# Reshaping an antibody Fv against a bacterial proteic killer suppression protein

The surface this antibody covered on the proteic killer suppression protein consisted of a short helical stretch, the loop following it, and neighbouring strand and loop residues. All structures here were modelled, and every change in binding reflects a computer's assessment of the predicted interface, with nothing measured.

Target sequence: MEVEFKNKKLQKCYEIHSKGVREFGDVVASKYILRINTIMAASNIDELNRMPVIRCHPLHGNREGQYAINLTGQMRLIFTLDGDKLQIAKIEEVSKHYDG

Starting Fv: VH: QVQLQQPGAELVMPGASVKLSCKASGYTFTDYSMHWVKQRPGEGLEWIGEIYTDSGYTNDNQKFKGKATLTVDKSSSTAYMQLSSLTSEDSAVYYCARTPMYAEDNVAMDYWGQGTSVTVSS VL: DIQMTQSPSSLSASLGGKVTITCKASQDIGNYLAWYQHKPGKGPRLLIHYTSTLEPGIPSRFSGSGSGRDYSFSISNLEPVDIATYYCLQYLLNFTFGAGTKLELK

Computed backbone of the complex, before any changes:
Amino acid sequence: MEVEFKNKKLQKCYEIHSKGVREFGDVVASKYILRINTIMAASNIDELNRMPVIRCHPLHGNREGQYAINLTGQMRLIFTLDGDKLQIAKIEEVSKHYDG
Amino acid sequence: QVQLQQPGAELVMPGASVKLSCKASGYTFTDYSMHWVKQRPGEGLEWIGEIYTDSGYTNDNQKFKGKATLTVDKSSSTAYMQLSSLTSEDSAVYYCARTPMYAEDNVAMDYWGQGTSVTVSS
Amino acid sequence: DIQMTQSPSSLSASLGGKVTITCKASQDIGNYLAWYQHKPGKGPRLLIHYTSTLEPGIPSRFSGSGSGRDYSFSISNLEPVDIATYYCLQYLLNFTFGAGTKLELK
């Protein structure tokens, strides 16, 4: 799939590991890059939804139209789909699932 | 003390529907997704689908699209599978099984119910 | 979809012996492979996940190995309680079981 970023900060966190570490911490920064590479390698959203370990799934309520992928037990990657065939994943944010 | 409780047997008429239950206890229900797995007599295991117990999102095997419908009731910690338009091909043991929602590790179904034997009478 | 070819379909072995079961995937599954024990009248029991990681409480005489498309499962020092049917499961893309291997005593 093709990947776009909501803003340049999110793009730089993918391109430059140390920027991601400053923004998210070391573990989340490494997972952020890994999950975006997984999105790029997937053919479509259905393939992502079939990967159990990443927990790719659509969100509901005030996040309708968004998808989540797990980064860590507390952190997730939020993206949306775009394009005529929904082939573009737009990275929206890194979000907490729970505040522990 | 983790338990996934399933009824032992169901006897049903061809063309009818049946709703199978899987009652969870001994853990936080919404921390795990729930799977359903089919086994016909003398055959192997076949994955039907998975439901996310917090949201109700399902990931289904295309083979069972239109046959199996997965639901949950969070208030009773119970997962359900409805089988519709029953035929003799649906006579099988049906298991529920859980998988952690949030584990970073490379998880598989880690706990299973004892199964419900469904017999579709002719 | 990922197919799993499990061999052999049945095994006959002596107590105290060793058996090996194999699963071959139709594509690289990145070590996302589990092994299950299934006895009649009970739910399957997870033995090993991620190719080689033993579940808590599983004896070390059970082992798994492999990579890519090719995976193996072994039981050493066979005991009567090991009589069961064994299944591999791939979980890279959805969930696909192997056809199973029925283990019998000689």

Numbering runs sequentially along each chain, without an antibody scheme. Antibody residues carry a VH or VL label, and unlabelled residues belong to the target. Each candidate was built on, and compared with, the best design so far, called the template.

## Candidate 1

VH Y57G, VH Y102D and VL L93F together sent predicted affinity sharply down. In the template, VH Tyr57 had rested against His57 and Pro58, VH Tyr102 against His97, and VL Leu93 against Arg50 and Met51. The candidate could not be placed reliably on the target. Removing two aromatic rings was a plausible cause, though no swap was isolated.

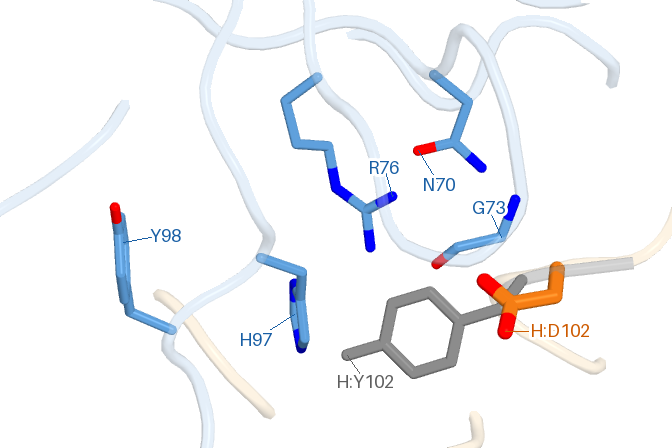
VH Y102D near Asn70, Arg76 and His97, with the old side chain gray, the new one orange and the target blue. Dashes in these pictures mark polar contacts in a single prediction; only those that persist from model to model count as bonds in the text.

## Candidate 2

With VH Y52G, VL Y91F and VL F95L, the Fv underperformed badly in silico. VH Tyr52 had covered Arg55 and His57, while VL Tyr91 and VL Phe95 had met Val53 and Pro52, respectively. No trustworthy pose emerged. Glycine removed an entire side chain, making it a natural but unproven suspect.

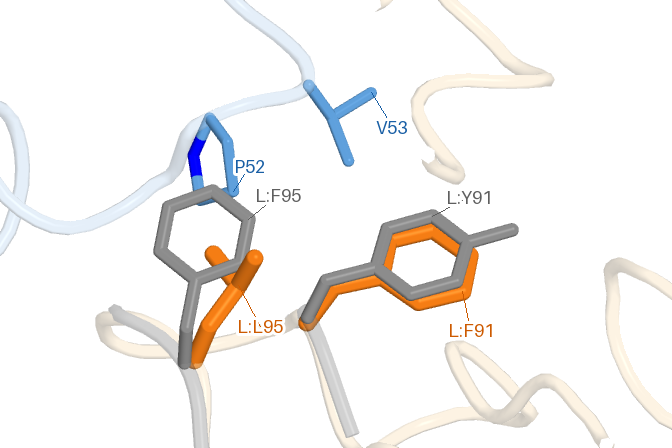
VL Y91F and VL F95L beside Pro52 and Val53.

## Candidate 3

VH M101T, in CDR-H3, left predicted affinity about level, and the template stayed. Threonine gave up methionine's packing and backbone hydrogen bond with Arg55 but kept the backbone bond to Asn70. VH Tyr52 gained a hydrogen bond to Arg55, perhaps compensating. The long side chain appeared dispensable.

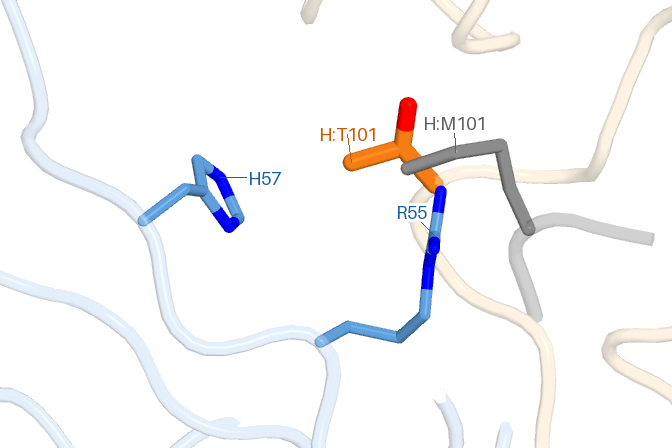
VH M101T next to Arg55 and His57.

## Candidate 4

VL L93Y, in CDR-L3, outperformed the template in silico and replaced it. Leucine had touched Arg50 and Met51, whereas tyrosine lay against Glu47 and Arg50. A broad ring with a polar tip probably suited this charged helical surface. VH Asp105 also gained a salt bridge to Lys31.

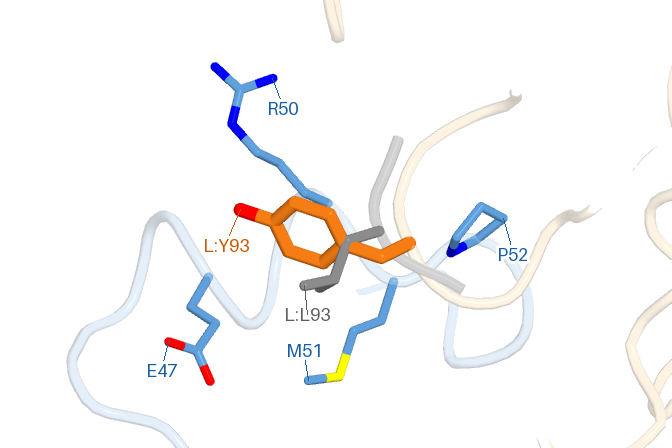
VL L93Y among Glu47, Arg50, Met51 and Pro52.

## Candidate 5

Predicted affinity fell with VH Y57H, VH Y102F and VH V107F. VH His57 still reached the target's His57 and Pro58 but lost tyrosine's contact with Asn49. Both new phenylalanines widened their contacts, VH Phe102 to Asn70 and Gly73, and VH Phe107 to Arg55. Meanwhile, VH Thr99 lost its backbone bond to Arg55 and VH Glu104 let go of Thr72 and Gly73. The added bulk may have unsettled CDR-H3.

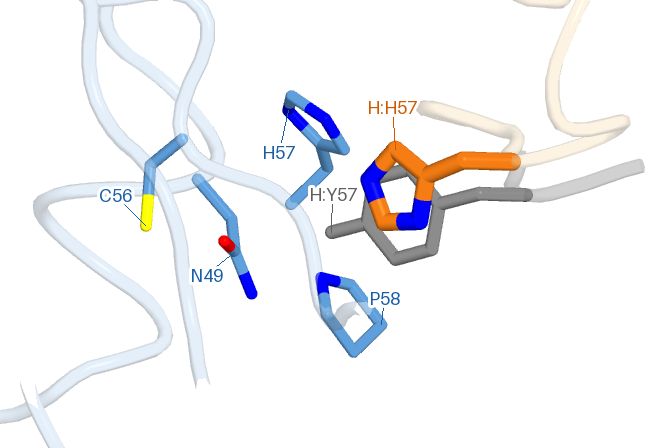
VH Y57H facing Asn49, His57 and Pro58.

## Candidate 6

Predicted affinity rose with VH D54E, VH Y57F and VL L92S, and all three entered the template. VH Phe57 kept tyrosine's packing on Asn49, His57 and Pro58 without the hydrogen bond to Asn49, suggesting that the ring mattered more than the hydroxyl. VH position 54 made no lasting contact, and VL position 92 only grazed the target. VH Tyr52 gained packing on Arg55, but several polar contacts disappeared, so the contacts did not clearly explain the rise.

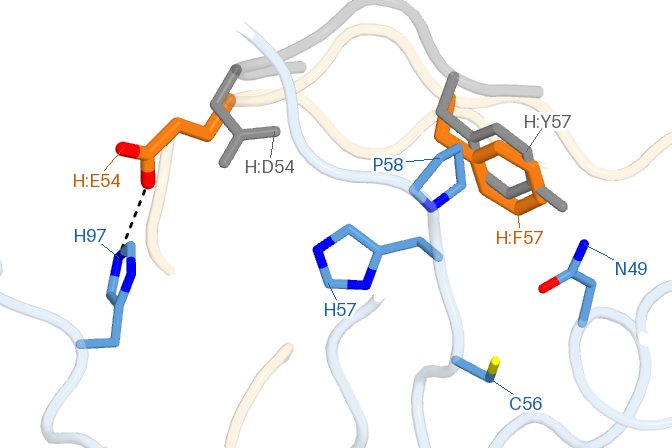
VH Y57F and VH D54E with Asn49, His57, Pro58 and His97.

## Candidate 7

The pairing of VH M101W and VH Y102N underperformed in silico. Tryptophan lay on Arg55 and His57, with its backbone bonding to Arg55 instead of Asn70. Asparagine traded tyrosine's packing on Gly73 and His97 for a hydrogen bond to Arg76. Either the lost Asn70 anchor or the lost ring could have been responsible.

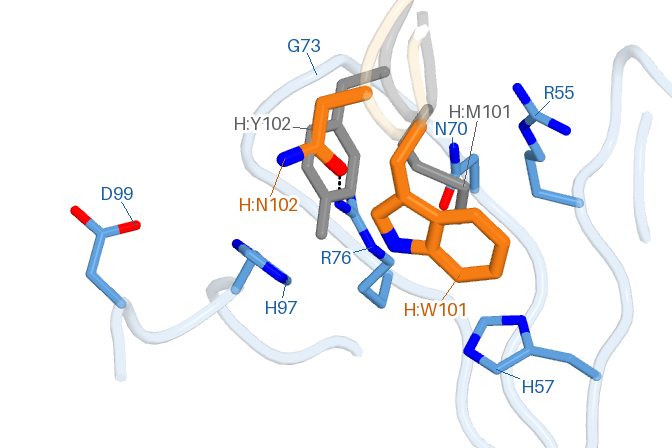
VH M101W and VH Y102N around Arg55, His57, Asn70, Arg76 and His97.

## Candidate 8

The pairing of VH M101I and VH E104D outperformed the template in silico, and both swaps were kept. Isoleucine retained the backbone bond to Asn70 while releasing Arg55. The shorter acid gave up glutamate's salt bridge to Lys31, stayed against Thr72 and bonded to the Gly73 backbone. VH Ala103 also gained a backbone bond to Asn70. Together, the swaps may have seated CDR-H3 more snugly.

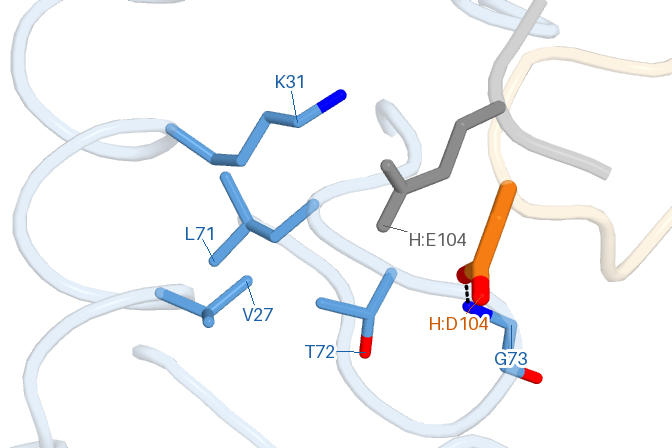
VH E104D near Lys31, Thr72 and Gly73.

## Candidate 9

VH D105L lowered predicted affinity. Aspartate had formed salt bridges with Lys31 and Arg35 and touched Val53. Leucine turned to Asn70 and Thr72, and neighbouring VH Asp104 lost its hold on Thr72 and Gly73. Hydrophobic contact was apparently a poor substitute for an acid beside this basic patch.

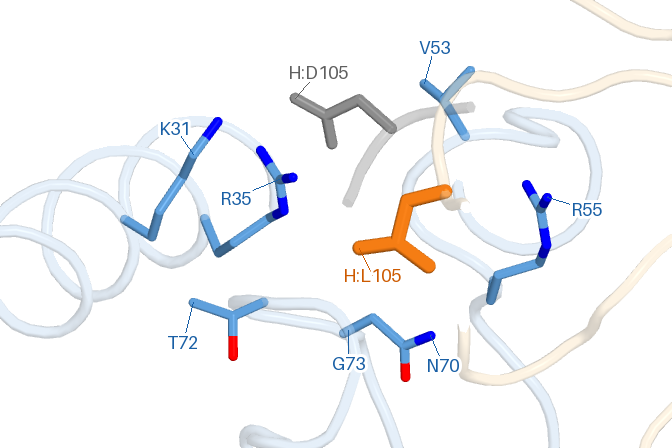
VH D105L with Lys31, Arg35, Val53, Asn70 and Thr72.

## Candidate 10

After VH Y52E, in CDR-H2, predicted affinity fell steeply. Tyrosine had hydrogen-bonded to Arg55 and packed against both it and His57. Glutamate merely brushed His57 and formed no salt bridge with the arginine, while VH Ile101 lost its bond to Asn70. The site seemed to need tyrosine's flat surface and hydroxyl more than an opposite charge.

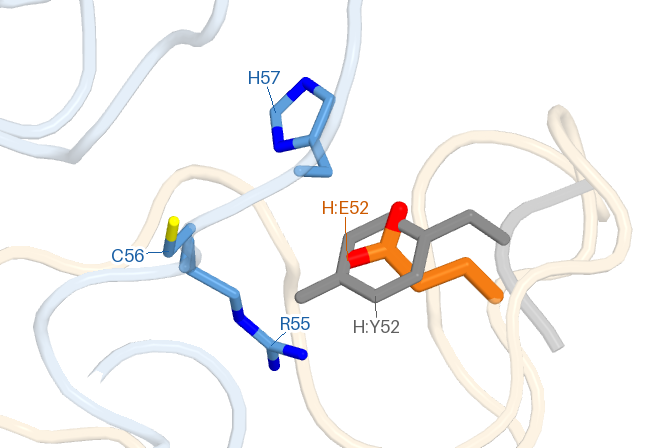
VH Y52E beside Arg55, Cys56 and His57.

## Candidate 11

VH Y102F performed on a par with the template in silico and was not adopted. Phenylalanine preserved the contact with His97 and added Tyr98, so the hydroxyl looked unnecessary. This also hinted that candidate 5 had suffered from its other swaps, although its template differed.

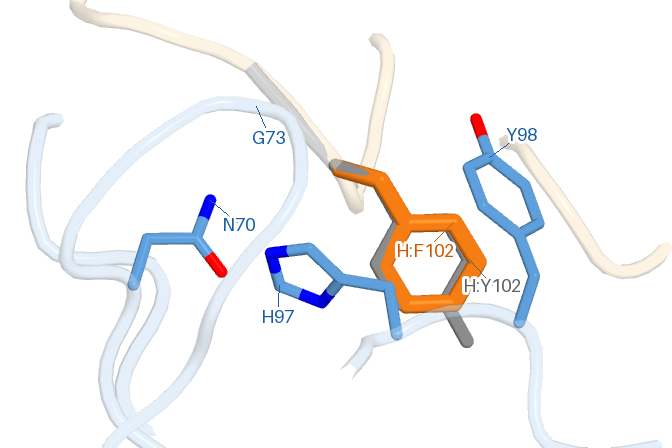
VH Y102F alongside His97 and Tyr98.

## Candidate 12

Combining VL Y32H, VL Y93T and VL N94R brought a large fall in predicted affinity. VL Tyr32 had covered Val53, VL Tyr93 had met Glu47 and Arg50, and VL Asn94 had hydrogen-bonded to Arg50. None of the replacements held a stable contact, and the Fv shifted on the target. Losing both tyrosines while placing an arginine near Arg50 probably undid the VL grip.

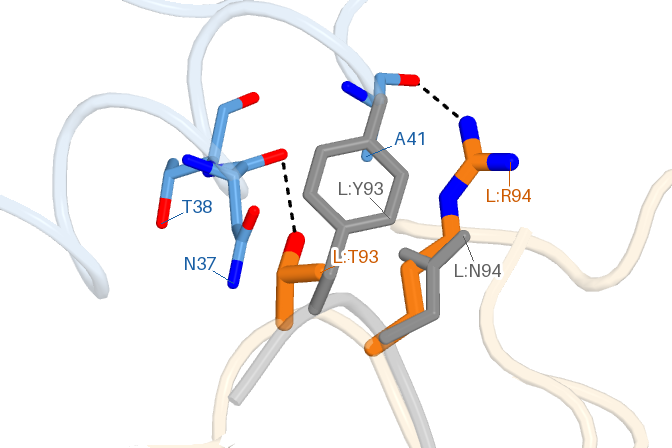
VL Y93T and VL N94R near Asn37, Thr38 and Ala41, with the template superposed on the candidate's pose.

## Candidate 13

VH S33T, VH T99S, VH N106P and VL N94L raised predicted affinity and became part of the template. VH Thr33 kept serine's hydrogen bond to Arg55. VH Ser99 bonded to that arginine through both backbone and side chain, where threonine had hardly reached it. VH Pro106 added packing on Val53 that asparagine had lacked. VL Leu94 lost a side-chain bond to Arg50 but kept the packing and the backbone pairing. The new Arg55 and Val53 contacts offered a likely explanation, though credit could not be divided.

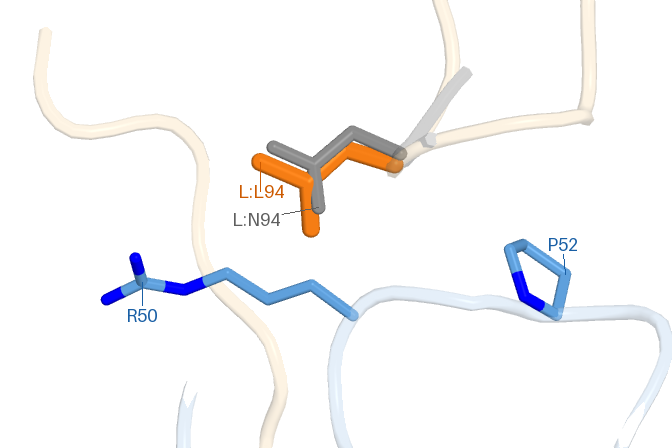
VL N94L next to Arg50 and Pro52.

## Candidate 14

The Fv carrying VH Y52H, VH I101Y, VH D104L and VL Y93D underperformed by a wide margin in silico. The replaced residues had hydrogen-bonded to Arg55, Asn70, Gly73 and Arg50, respectively. No dependable pose was found, so the damage could not be traced to any one swap.

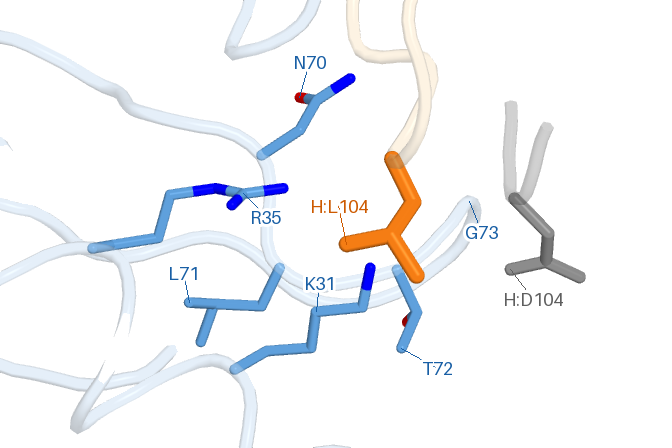
VH D104L near Lys31, Asn70, Thr72 and Gly73, with the candidate superposed on the template's pose.

## Candidate 15

VH F57D, VH Y102L, VL Y32F and VL Y93F cut predicted affinity sharply. VH Asp57 left Asn49, stayed on Pro58 and bonded to His60. VH Leu102 spread from His97 to Asn70, Gly73 and Arg76, and VL Phe32 still covered Val53. VL Phe93 lay against Glu47 and Arg50 but could not make tyrosine's hydrogen bond to Arg50. VH Tyr52 also lost its bond to Arg55. The extra contacts apparently did not offset the missing rings and arginine bonds.

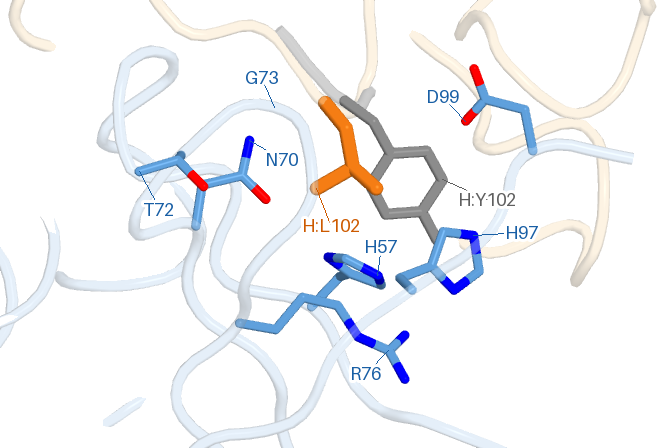
VH Y102L among Asn70, Gly73, Arg76 and His97.

## Candidate 16

Predicted affinity fell a long way with VH Y52M, VH F57L, VH I101V and VL Y91H. VH Met52 kept His57 but lost the bond to Arg55, as did VH Ser99. VH Leu57 kept Asn49 but lost Pro58, and VL His91 only skimmed Pro52 and Val53. VH Val101 preserved the Asn70 backbone bond, so suspicion rested on the other swaps.

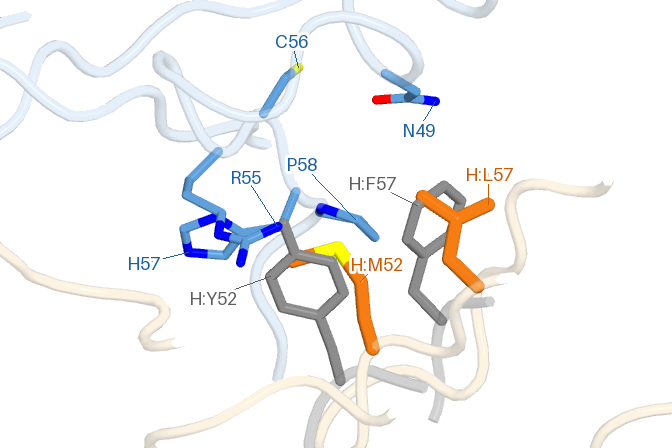
VH F57L and VH Y52M facing Asn49, Arg55, His57 and Pro58.

## What the target favored

Candidate 13 was the best design, with a confidently modelled interface and a predicted affinity far above the start. It carried VH S33T, D54E, Y57F, T99S, M101I, E104D and N106P, plus VL L92S, L93Y and N94L.

Final Fv: VH: QVQLQQPGAELVMPGASVKLSCKASGYTFTDYTMHWVKQRPGEGLEWIGEIYTESGFTNDNQKFKGKATLTVDKSSSTAYMQLSSLTSEDSAVYYCARSPIYADDPVAMDYWGQGTSVTVSS VL: DIQMTQSPSSLSASLGGKVTITCKASQDIGNYLAWYQHKPGKGPRLLIHYTSTLEPGIPSRFSGSGSGRDYSFSISNLEPVDIATYYCLQYSYLFTFGAGTKLELK

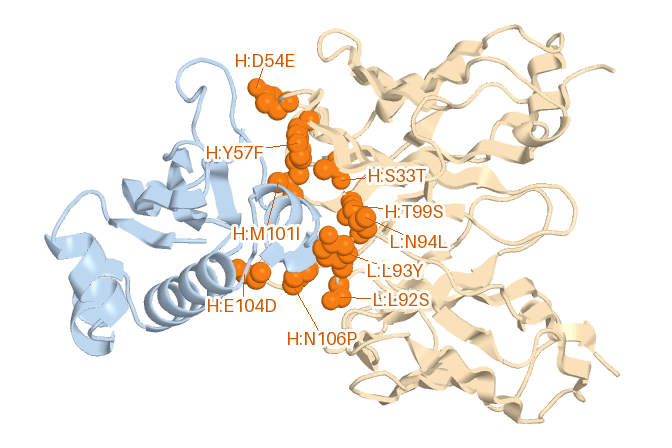
The final complex, with the target pale blue, the Fv pale orange and side chains that differ from the start as orange spheres.

The predictions favored surrounding Arg55 with a salt bridge from VH Glu50 and hydrogen bonds from VH Thr33, VH Tyr52, VH Ser99 and the VH Pro100 backbone. On the helical stretch, they favored VL Tyr93 and the VL Leu94 backbone at Arg50. Hydrophobic cover for Pro52 and Val53 came from VL Tyr32, VL Tyr91, VL Phe95 and VH Pro106.

Tyrosine or phenylalanine suited VH 57, against Asn49 and Pro58, and VH 102, against His97. VH 101 accepted modestly sized side chains that left its backbone bonded to Asn70. Aspartates suited VH 104, by Gly73, and VH 105, near Lys31 and Arg35.

The clearest things to avoid in these models were an acid in place of VH Tyr52 and a hydrophobic replacement for VH Asp105, each tested alone. Every candidate that replaced several interface aromatics with non-aromatic residues also fared far worse.